Nanobody variants against a bacterial DUF5615 domain-containing protein

Target, a bacterial DUF5615 domain-containing protein or one domain of it: MKILVDVNLTPRWVGFLGEHGLVAVHWSSLGALNAKDEELLEAAIRGEYVLLTHDQDMGTLLALKQTTQPSVVLLRTSDLRPEVVGPKLVSILNDLREDLQAGALVVVEDERIRLRRLPI

Starting nanobody (VHH): EVQLVESGGRLVRTGGSLRLSCAASGSPVSDLSPGWFRQAPGKEREVVALIYKTDDYTWHADFVKGRFTISRDNAKNTVYLQMNSLKPEDTAVYYCAAWDDDSFQLYWGQGTQVTVSS

This is the structural model for those sequences.
Amino acid sequence: MKILVDVNLTPRWVGFLGEHGLVAVHWSSLGALNAKDEELLEAAIRGEYVLLTHDQDMGTLLALKQTTQPSVVLLRTSDLRPEVVGPKLVSILNDLREDLQAGALVVVEDERIRLRRLPI
Amino acid sequence: EVQLVESGGRLVRTGGSLRLSCAASGSPVSDLSPGWFRQAPGKEREVVALIYKTDDYTWHADFVKGRFTISRDNAKNTVYLQMNSLKPEDTAVYYCAAWDDDSFQLYWGQGTQVTVSS
């Protein structure tokens, strides 16, 4: 499982995920900082990434385009810092590995985790 | 519960125009991410256009670009699909759909028939 970190999340996520055995790349190393959401989704498909993002519009795209890839993990927690939410996120990524390999939207909130298999 | 009701589908001639409406109830349409789908006989349902909730960005499928425009009127709680330069290939049942982040549900209307004659 490889992780693509969206531009709106700190690049420090790459180092944090690496420390936990997860290969990750930040979008700033692949493309323009003003890229449209569709471009990030297409890049995640091509590179076989799970997309990590804070942008609720990624959920909209998956739902309304009825696609089977990529898997998206949407962080909707009150704190987005790796040192705060990171241990929880790593646990979720490991627990949901099969769902994320098959295609899923996962929304991580402070008090719950929500999942839909793709297509929604 | 969110409910979506499409209207406006009818028979039109090639080259004609038509506006579809999708009335939403149970939630303000401004809280939803709406879209239009279509399904022709014997074909899979396909997305036509969508609106993102957060900044009115719209997306249109390549096969309708320049001809169809999705829009919404929040005061009327209604989503529209303006269809211009209609072709026989546009003949389908058109469905309104809306993604609701809060309920984590995709809601569907029952569809409206559009038929484009030669």
């Amino acid at each position: 499982m490889k992780i693509l970190v969206d531009v709106n999340l700190t690049p420090r996520w790459v180092g944090f995920l690496g420390e936990h055995g997860l290969v990750a790349v930040h979008w700033s190393s692949l493309g323009a900082l003003n890229a449209k959401d569709e471009e990030l989704l297409e890049a995640a498909i091509r590179g076989e990434y799970v997309l990590l993002t804070h942008d609720q519009d990624m959920g909209t795209l998956l739902a309304l385009k009825q696609t089977t890839q990529p898997s998206v993990v949407l962080l909707r927690t009150s704190d987005l810092r790796p040192e705060v939410v990171g241990p929880k996120l790593v646990s979720i990524l490991n627990d949901l590995r099969e769902d994320l390999q098959a295609g899923a939207l996962v929304v991580v909130e402070d008090e719950r985790i929500r999942l839909r298999r793709l297509p929604i | 519960e969110v409910q979506l009701v499409e209207s406006g589908g009818r028979l039109v001639r090639t080259g004609g125009s038509l506006r579809l409406s999708c009335a939403a109830s149970g939630s303000p349409v401004s809280d939803l991410s709406p879209g239009w789908f279509r399904q022709a006989p014997g074909k899979e349902r396909e997305v036509v256009a969508l609106i993102y909730k957060t900044d009115d960005y719209t997306w249109h499928a390549d096969f309708v670009k320049g001809r169809f425009t999705i829009s919404r009127d929040n005061a009327k709680n209604t989503v529209y699909l303006q269809m211009n330069s209609l072709k026989p290939e546009d003949t389908a049942v058109y469905y309104c759909a809306a993604w609701d982040d809060d309920s984590f549900q995709l809601y569907w209307g029952q569809g409206t028939q559009v038929t484009v004659s030669s």

The site combined a helical stretch of the target, including Asp57, Thr60, Leu61, Ala63, Leu64 and Lys65, with strands carrying Leu105, Val107, Arg114 and Arg116. In the starting model, the nanobody's CDR2 and framework lay against the helix, while CDR3 reached the strands. Residues are numbered sequentially along each chain, not by an antibody scheme.

Every structure and binding outcome described here was computed rather than measured. Each candidate was made from, and compared with, the best design so far, called the template.

The first candidate, Pro34Phe in CDR1, greatly reduced predicted binding. The proline had only grazed target Leu64, and the variant could not be placed confidently on the target. So slight a contact did not explain the loss, though the large ring may not have fitted.

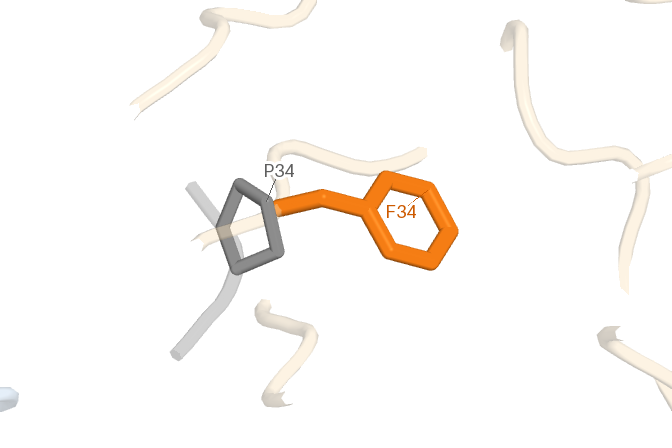
Pro34Phe, with no target residue near enough to draw; close-ups show the old side chain in gray, the new one in orange and target residues in blue. Dashes in these pictures mark polar contacts in a single prediction; the text goes by what most predictions agree on, which may be fewer bonds.

Leu106Ser in CDR3 reduced predicted binding. The leucine had lain at the edge of contact with target Ala63, Leu64, Gln66, Arg116 and Ile120, and the serine variant gave no reliable complex. A small polar group probably suited this partly hydrophobic patch less well.

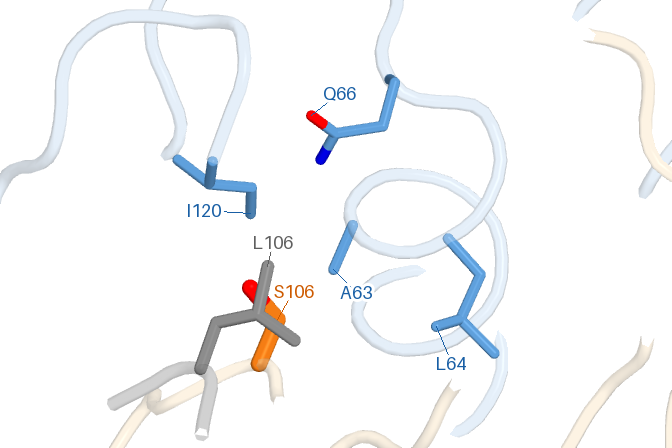
Leu106Ser beside target Ala63, Leu64, Gln66 and Ile120.

With Leu106Gly, predicted binding was greatly reduced. Glycine removed the side chain facing that patch, and the binding mode became uncertain. Lost nonpolar surface and a looser backbone may both have contributed.

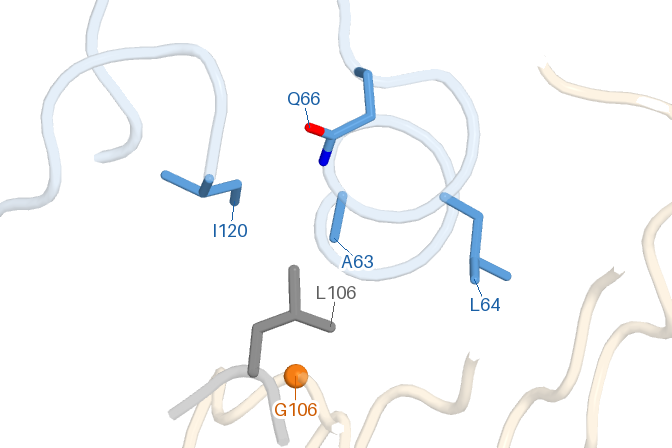
Leu106Gly with target Ala63, Leu64, Gln66 and Ile120.

Leu106Ile reduced predicted binding and left no dependable model of the interface. Isoleucine matches leucine in size and hydrophobicity but branches nearer the backbone, which suggested that shape mattered here despite the light contacts.

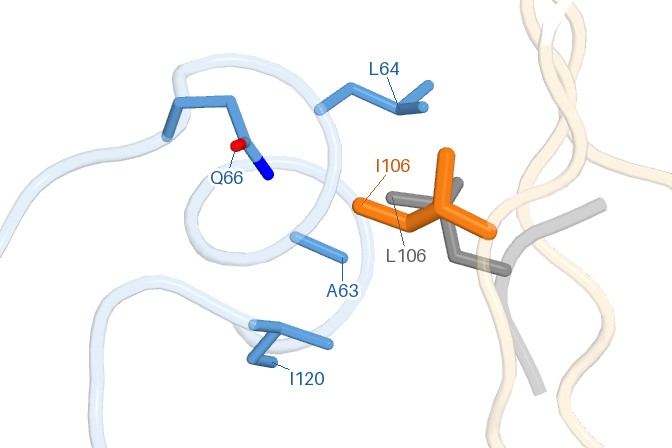
Leu106Ile near target Ala63, Leu64, Gln66 and Ile120.

Gln105Asp, at the neighbouring CDR3 position, reduced predicted binding. The glutamine had just brushed target Arg116. An aspartate can in principle pair with an arginine, but no trustworthy complex emerged, and the contacts left the loss unexplained.

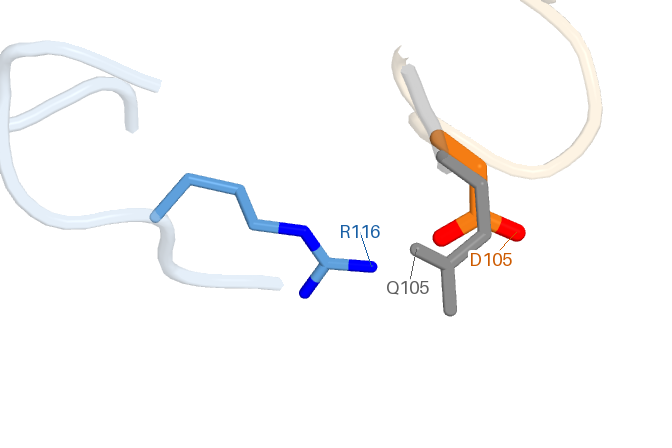
Gln105Asp and target Arg116.

Asp101Asn in CDR3 improved predicted binding, and this candidate became the template. The backbone hydrogen bond to target Arg114 remained, and the asparagine also rested against target Gln56. Elsewhere, nanobody Lys53 met target Asp57 and nanobody Trp99 met target Leu64, while nanobody Ser33 and Thr54 lost their hydrogen bonds to target Thr60 and Asp57, respectively. A neutral amide may have been easier to bury than a carboxylate of similar size.

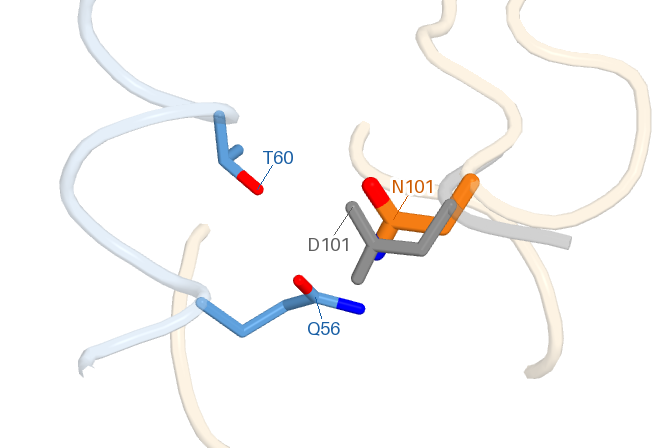
Asp101Asn with target Gln56 and Thr60.

Phe104Leu, also in CDR3, improved predicted binding and was carried forward. The phenylalanine had contacted target Leu105, Val107, Arg114, Leu115 and Arg116. Leucine kept only the packing against Val107 and Arg114, along with the backbone hydrogen bond to Arg116. Nanobody Asn101 meanwhile gained a hydrogen bond to target Thr60 and switched its backbone bond from target Arg114 to Arg76. The smaller side chain may have let the loop settle more comfortably, even though it touched less of the target.

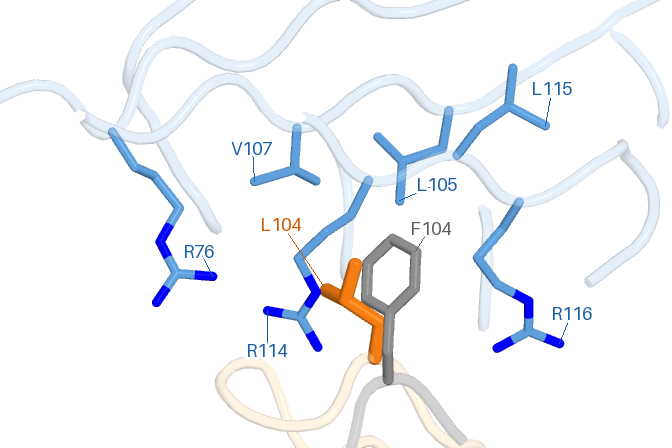
Phe104Leu among target Arg76, Leu105, Val107, Arg114, Leu115 and Arg116.

With Leu104Tyr, predicted binding was reduced. Tyrosine retained the leucine's contacts, reached target Leu74 and hydrogen-bonded to target Gln56. However, the backbone bond of nanobody Asn101 moved from target Arg76 to Gln56, and nanobody Asp102 lost its backbone bond to target Arg114. Disturbing the loop apparently cost more than the new contacts returned.

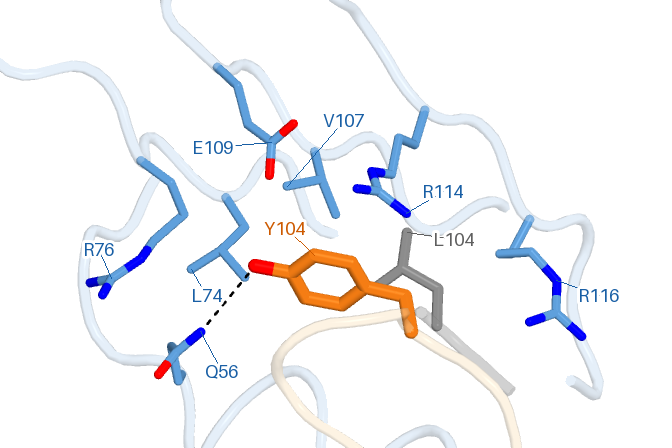
Leu104Tyr with target residues including Gln56, Leu74, Arg76, Val107 and Arg114.

Pro34Ser left predicted binding essentially unchanged, so the template kept its proline. Both residues made only glancing contact with target Leu64. Nanobody Asn101 gained a hydrogen bond to target Gln56 and nanobody Leu106 settled against target Ile120, perhaps offsetting a lost hydrogen bond between nanobody Tyr52 and target Glu38.

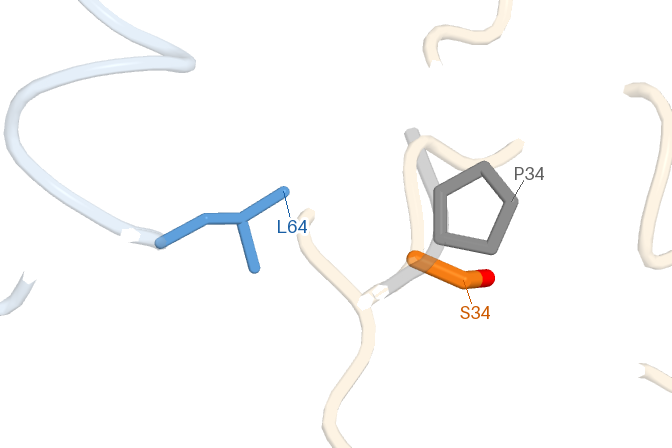
Pro34Ser next to target Leu64.

The CDR3 substitution Trp99Ser sharply reduced predicted binding. The tryptophan had spanned target Thr60, Ala63 and Leu64 on the helix, as well as target Leu105 and Ile120. With serine, the nanobody had no well-defined position on the target, probably because so small a residue could not cover this broad, mostly nonpolar surface.

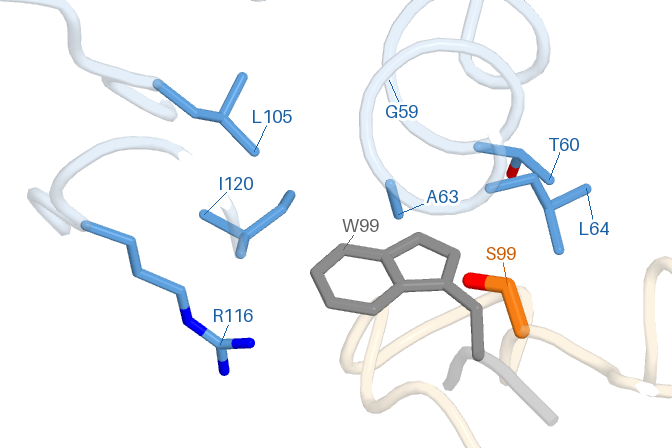
Trp99Ser with target residues including Thr60, Ala63, Leu64, Leu105 and Ile120.

For Leu106Asp, predicted binding was greatly reduced. The template's leucine lightly touched target Ala63, Leu64, Gln66 and Ile120, whereas the variant produced no reliable complex. A charge was probably costly beside these largely nonpolar residues, and leucine outranked every replacement tried here.

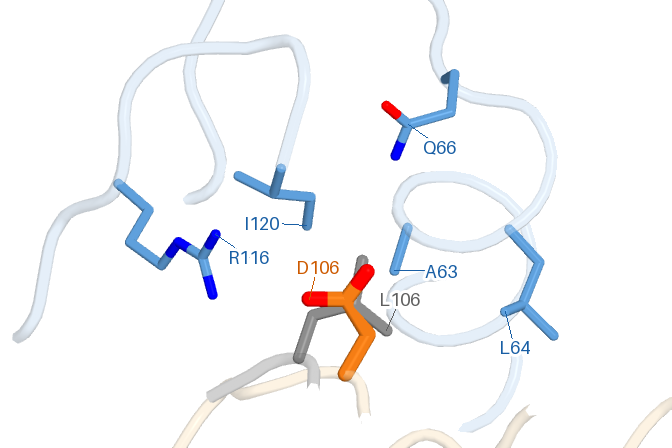
Leu106Asp beside target Ala63, Leu64, Gln66, Arg116 and Ile120.

Predicted binding was about the same with Pro34Ile, which was not kept. Isoleucine also only skimmed target Leu64, and the surrounding contacts shifted as they had with serine. The position seemed to accept small and medium side chains of either polarity. Phenylalanine may have been too bulky, although it was tested on an earlier template.

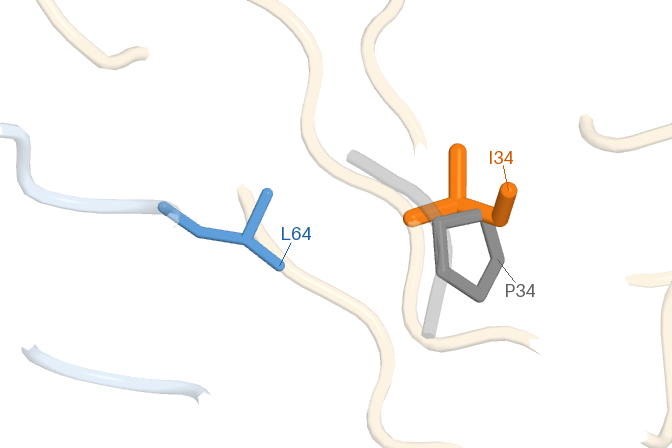
Pro34Ile next to target Leu64.

Leu104Trp reduced predicted binding by a wide margin. Leucine's fit against target Val107 and Arg114 gave way to a complex too uncertain to interpret. Phenylalanine, tyrosine and tryptophan had all ranked below leucine, suggesting limited room for a ring between the loop and the target's strands.

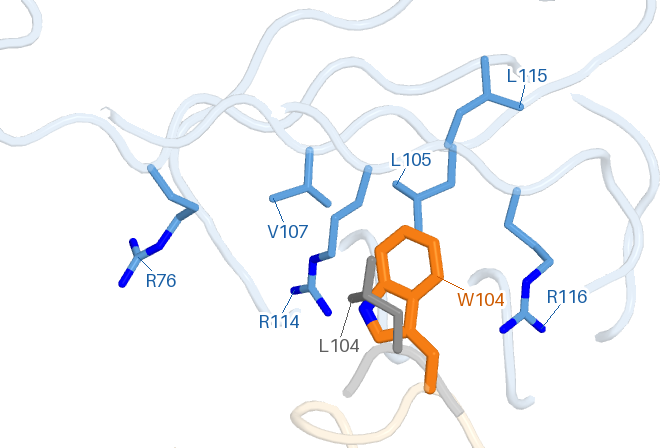
Leu104Trp among target Arg76, Leu105, Val107, Arg114, Leu115 and Arg116.

Tyr52Leu in CDR2 greatly improved predicted binding and entered the template. The tyrosine had hydrogen-bonded to target Glu38 and leaned on target Leu61. Leucine gave up that bond but nestled against Asp57, Thr60 and Leu61 of the target helix, and nanobody Leu50 now reached Leu61 too. A closer fit along the helix appeared to be worth more than the polar contact.

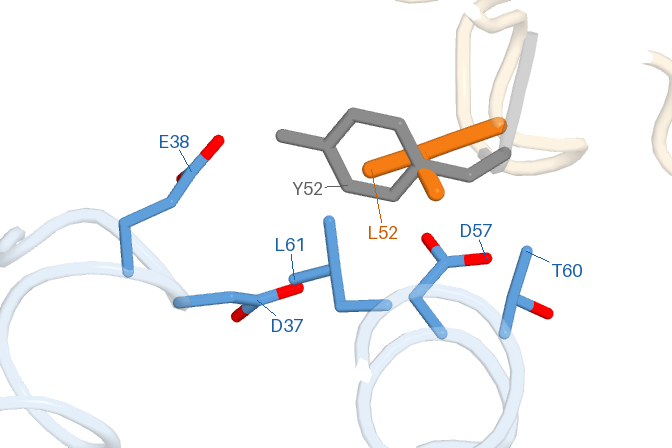
Tyr52Leu with target Asp37, Glu38, Asp57, Thr60 and Leu61.

After Ser33Gly in CDR1, predicted binding was effectively unchanged, and serine was retained. Either residue sat at the fringe of target Thr60 and Leu64. Nanobody Lys53 and Thr54 gained backbone hydrogen bonds to target Asp57, and nanobody Trp99 traded contact with target Leu64 for Gly59. The serine hydroxyl seemed to contribute little in this template.

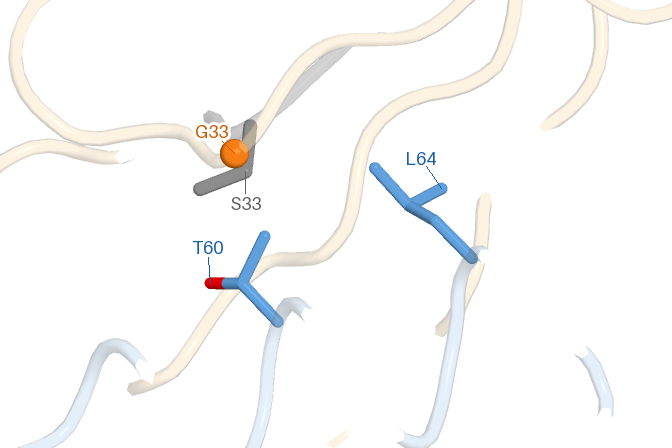
Ser33Gly near target Thr60 and Leu64.

Leu52His strongly reduced predicted binding. Histidine stayed against target Asp57 but no longer packed with target Thr60 or Leu61, and nanobody Asp55 came close to the like-charged Asp57. Poorer packing and repulsion probably outweighed a hydrogen bond gained between nanobody Ser33 and target Thr60 and a new contact between nanobody Trp99 and target Gly59.

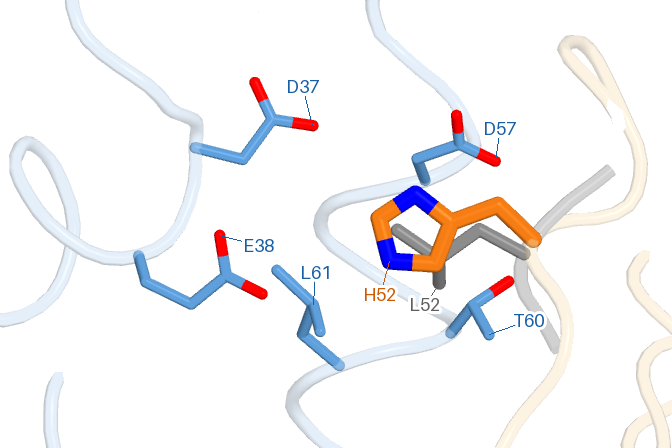
Leu52His with target Asp37, Glu38, Asp57, Thr60 and Leu61.

With Trp59His in CDR2, predicted binding was greatly reduced. The tryptophan had lain against target Lys65, whereas histidine instead hydrogen-bonded to target Glu38. Nanobody Phe37 also lost contact with target Gln66. The broad indole likely covered the hydrocarbon part of the lysine in a way that the smaller ring could not.

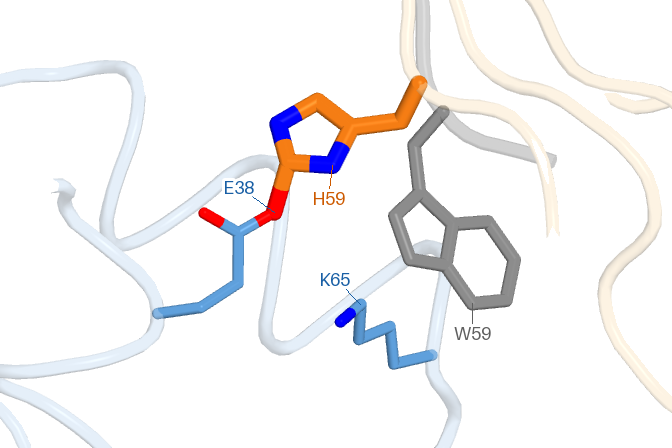
Trp59His with target Glu38 and Lys65.

The best design overall carried Tyr52Leu + Asp101Asn + Phe104Leu. Its predicted binding was greatly improved over the start, and its interface was modelled with confidence.

Final nanobody: EVQLVESGGRLVRTGGSLRLSCAASGSPVSDLSPGWFRQAPGKEREVVALILKTDDYTWHADFVKGRFTISRDNAKNTVYLQMNSLKPEDTAVYYCAAWDNDSLQLYWGQGTQVTVSS

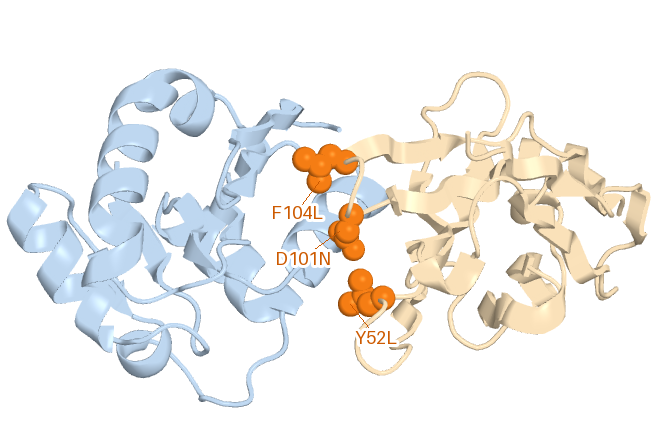
The final complex, with the target in pale blue, the nanobody in pale orange and the side chains that differ from the start as orange spheres.

Against the target's helix, the predictions favored close nonpolar packing. In the final model, nanobody Phe37, Val47, Leu50, Leu52 and Trp59 lined the target between Asp57 and Gln66, although the first three were never varied. Leucine was preferred to tyrosine or histidine at nanobody position 52. Tryptophan was preferred to the smaller residue tried at position 59, over target Lys65, and at position 99, where it bridged from the helix to target Leu105 and Ile120.

Further along CDR3, the predictions favored a neutral amide at position 101 beside target Gln56, and leucine at both 104 and 106, with nanobody residues 102 to 104 making backbone hydrogen bonds to target Arg114 and Arg116. Nanobody positions 33 and 34 were more permissive. The models argued against phenylalanine at 34, aromatic rings at 104, aspartate at 101, 105 or 106, and giving up snug packing at 52 or 59 for a hydrogen bond to target Glu38.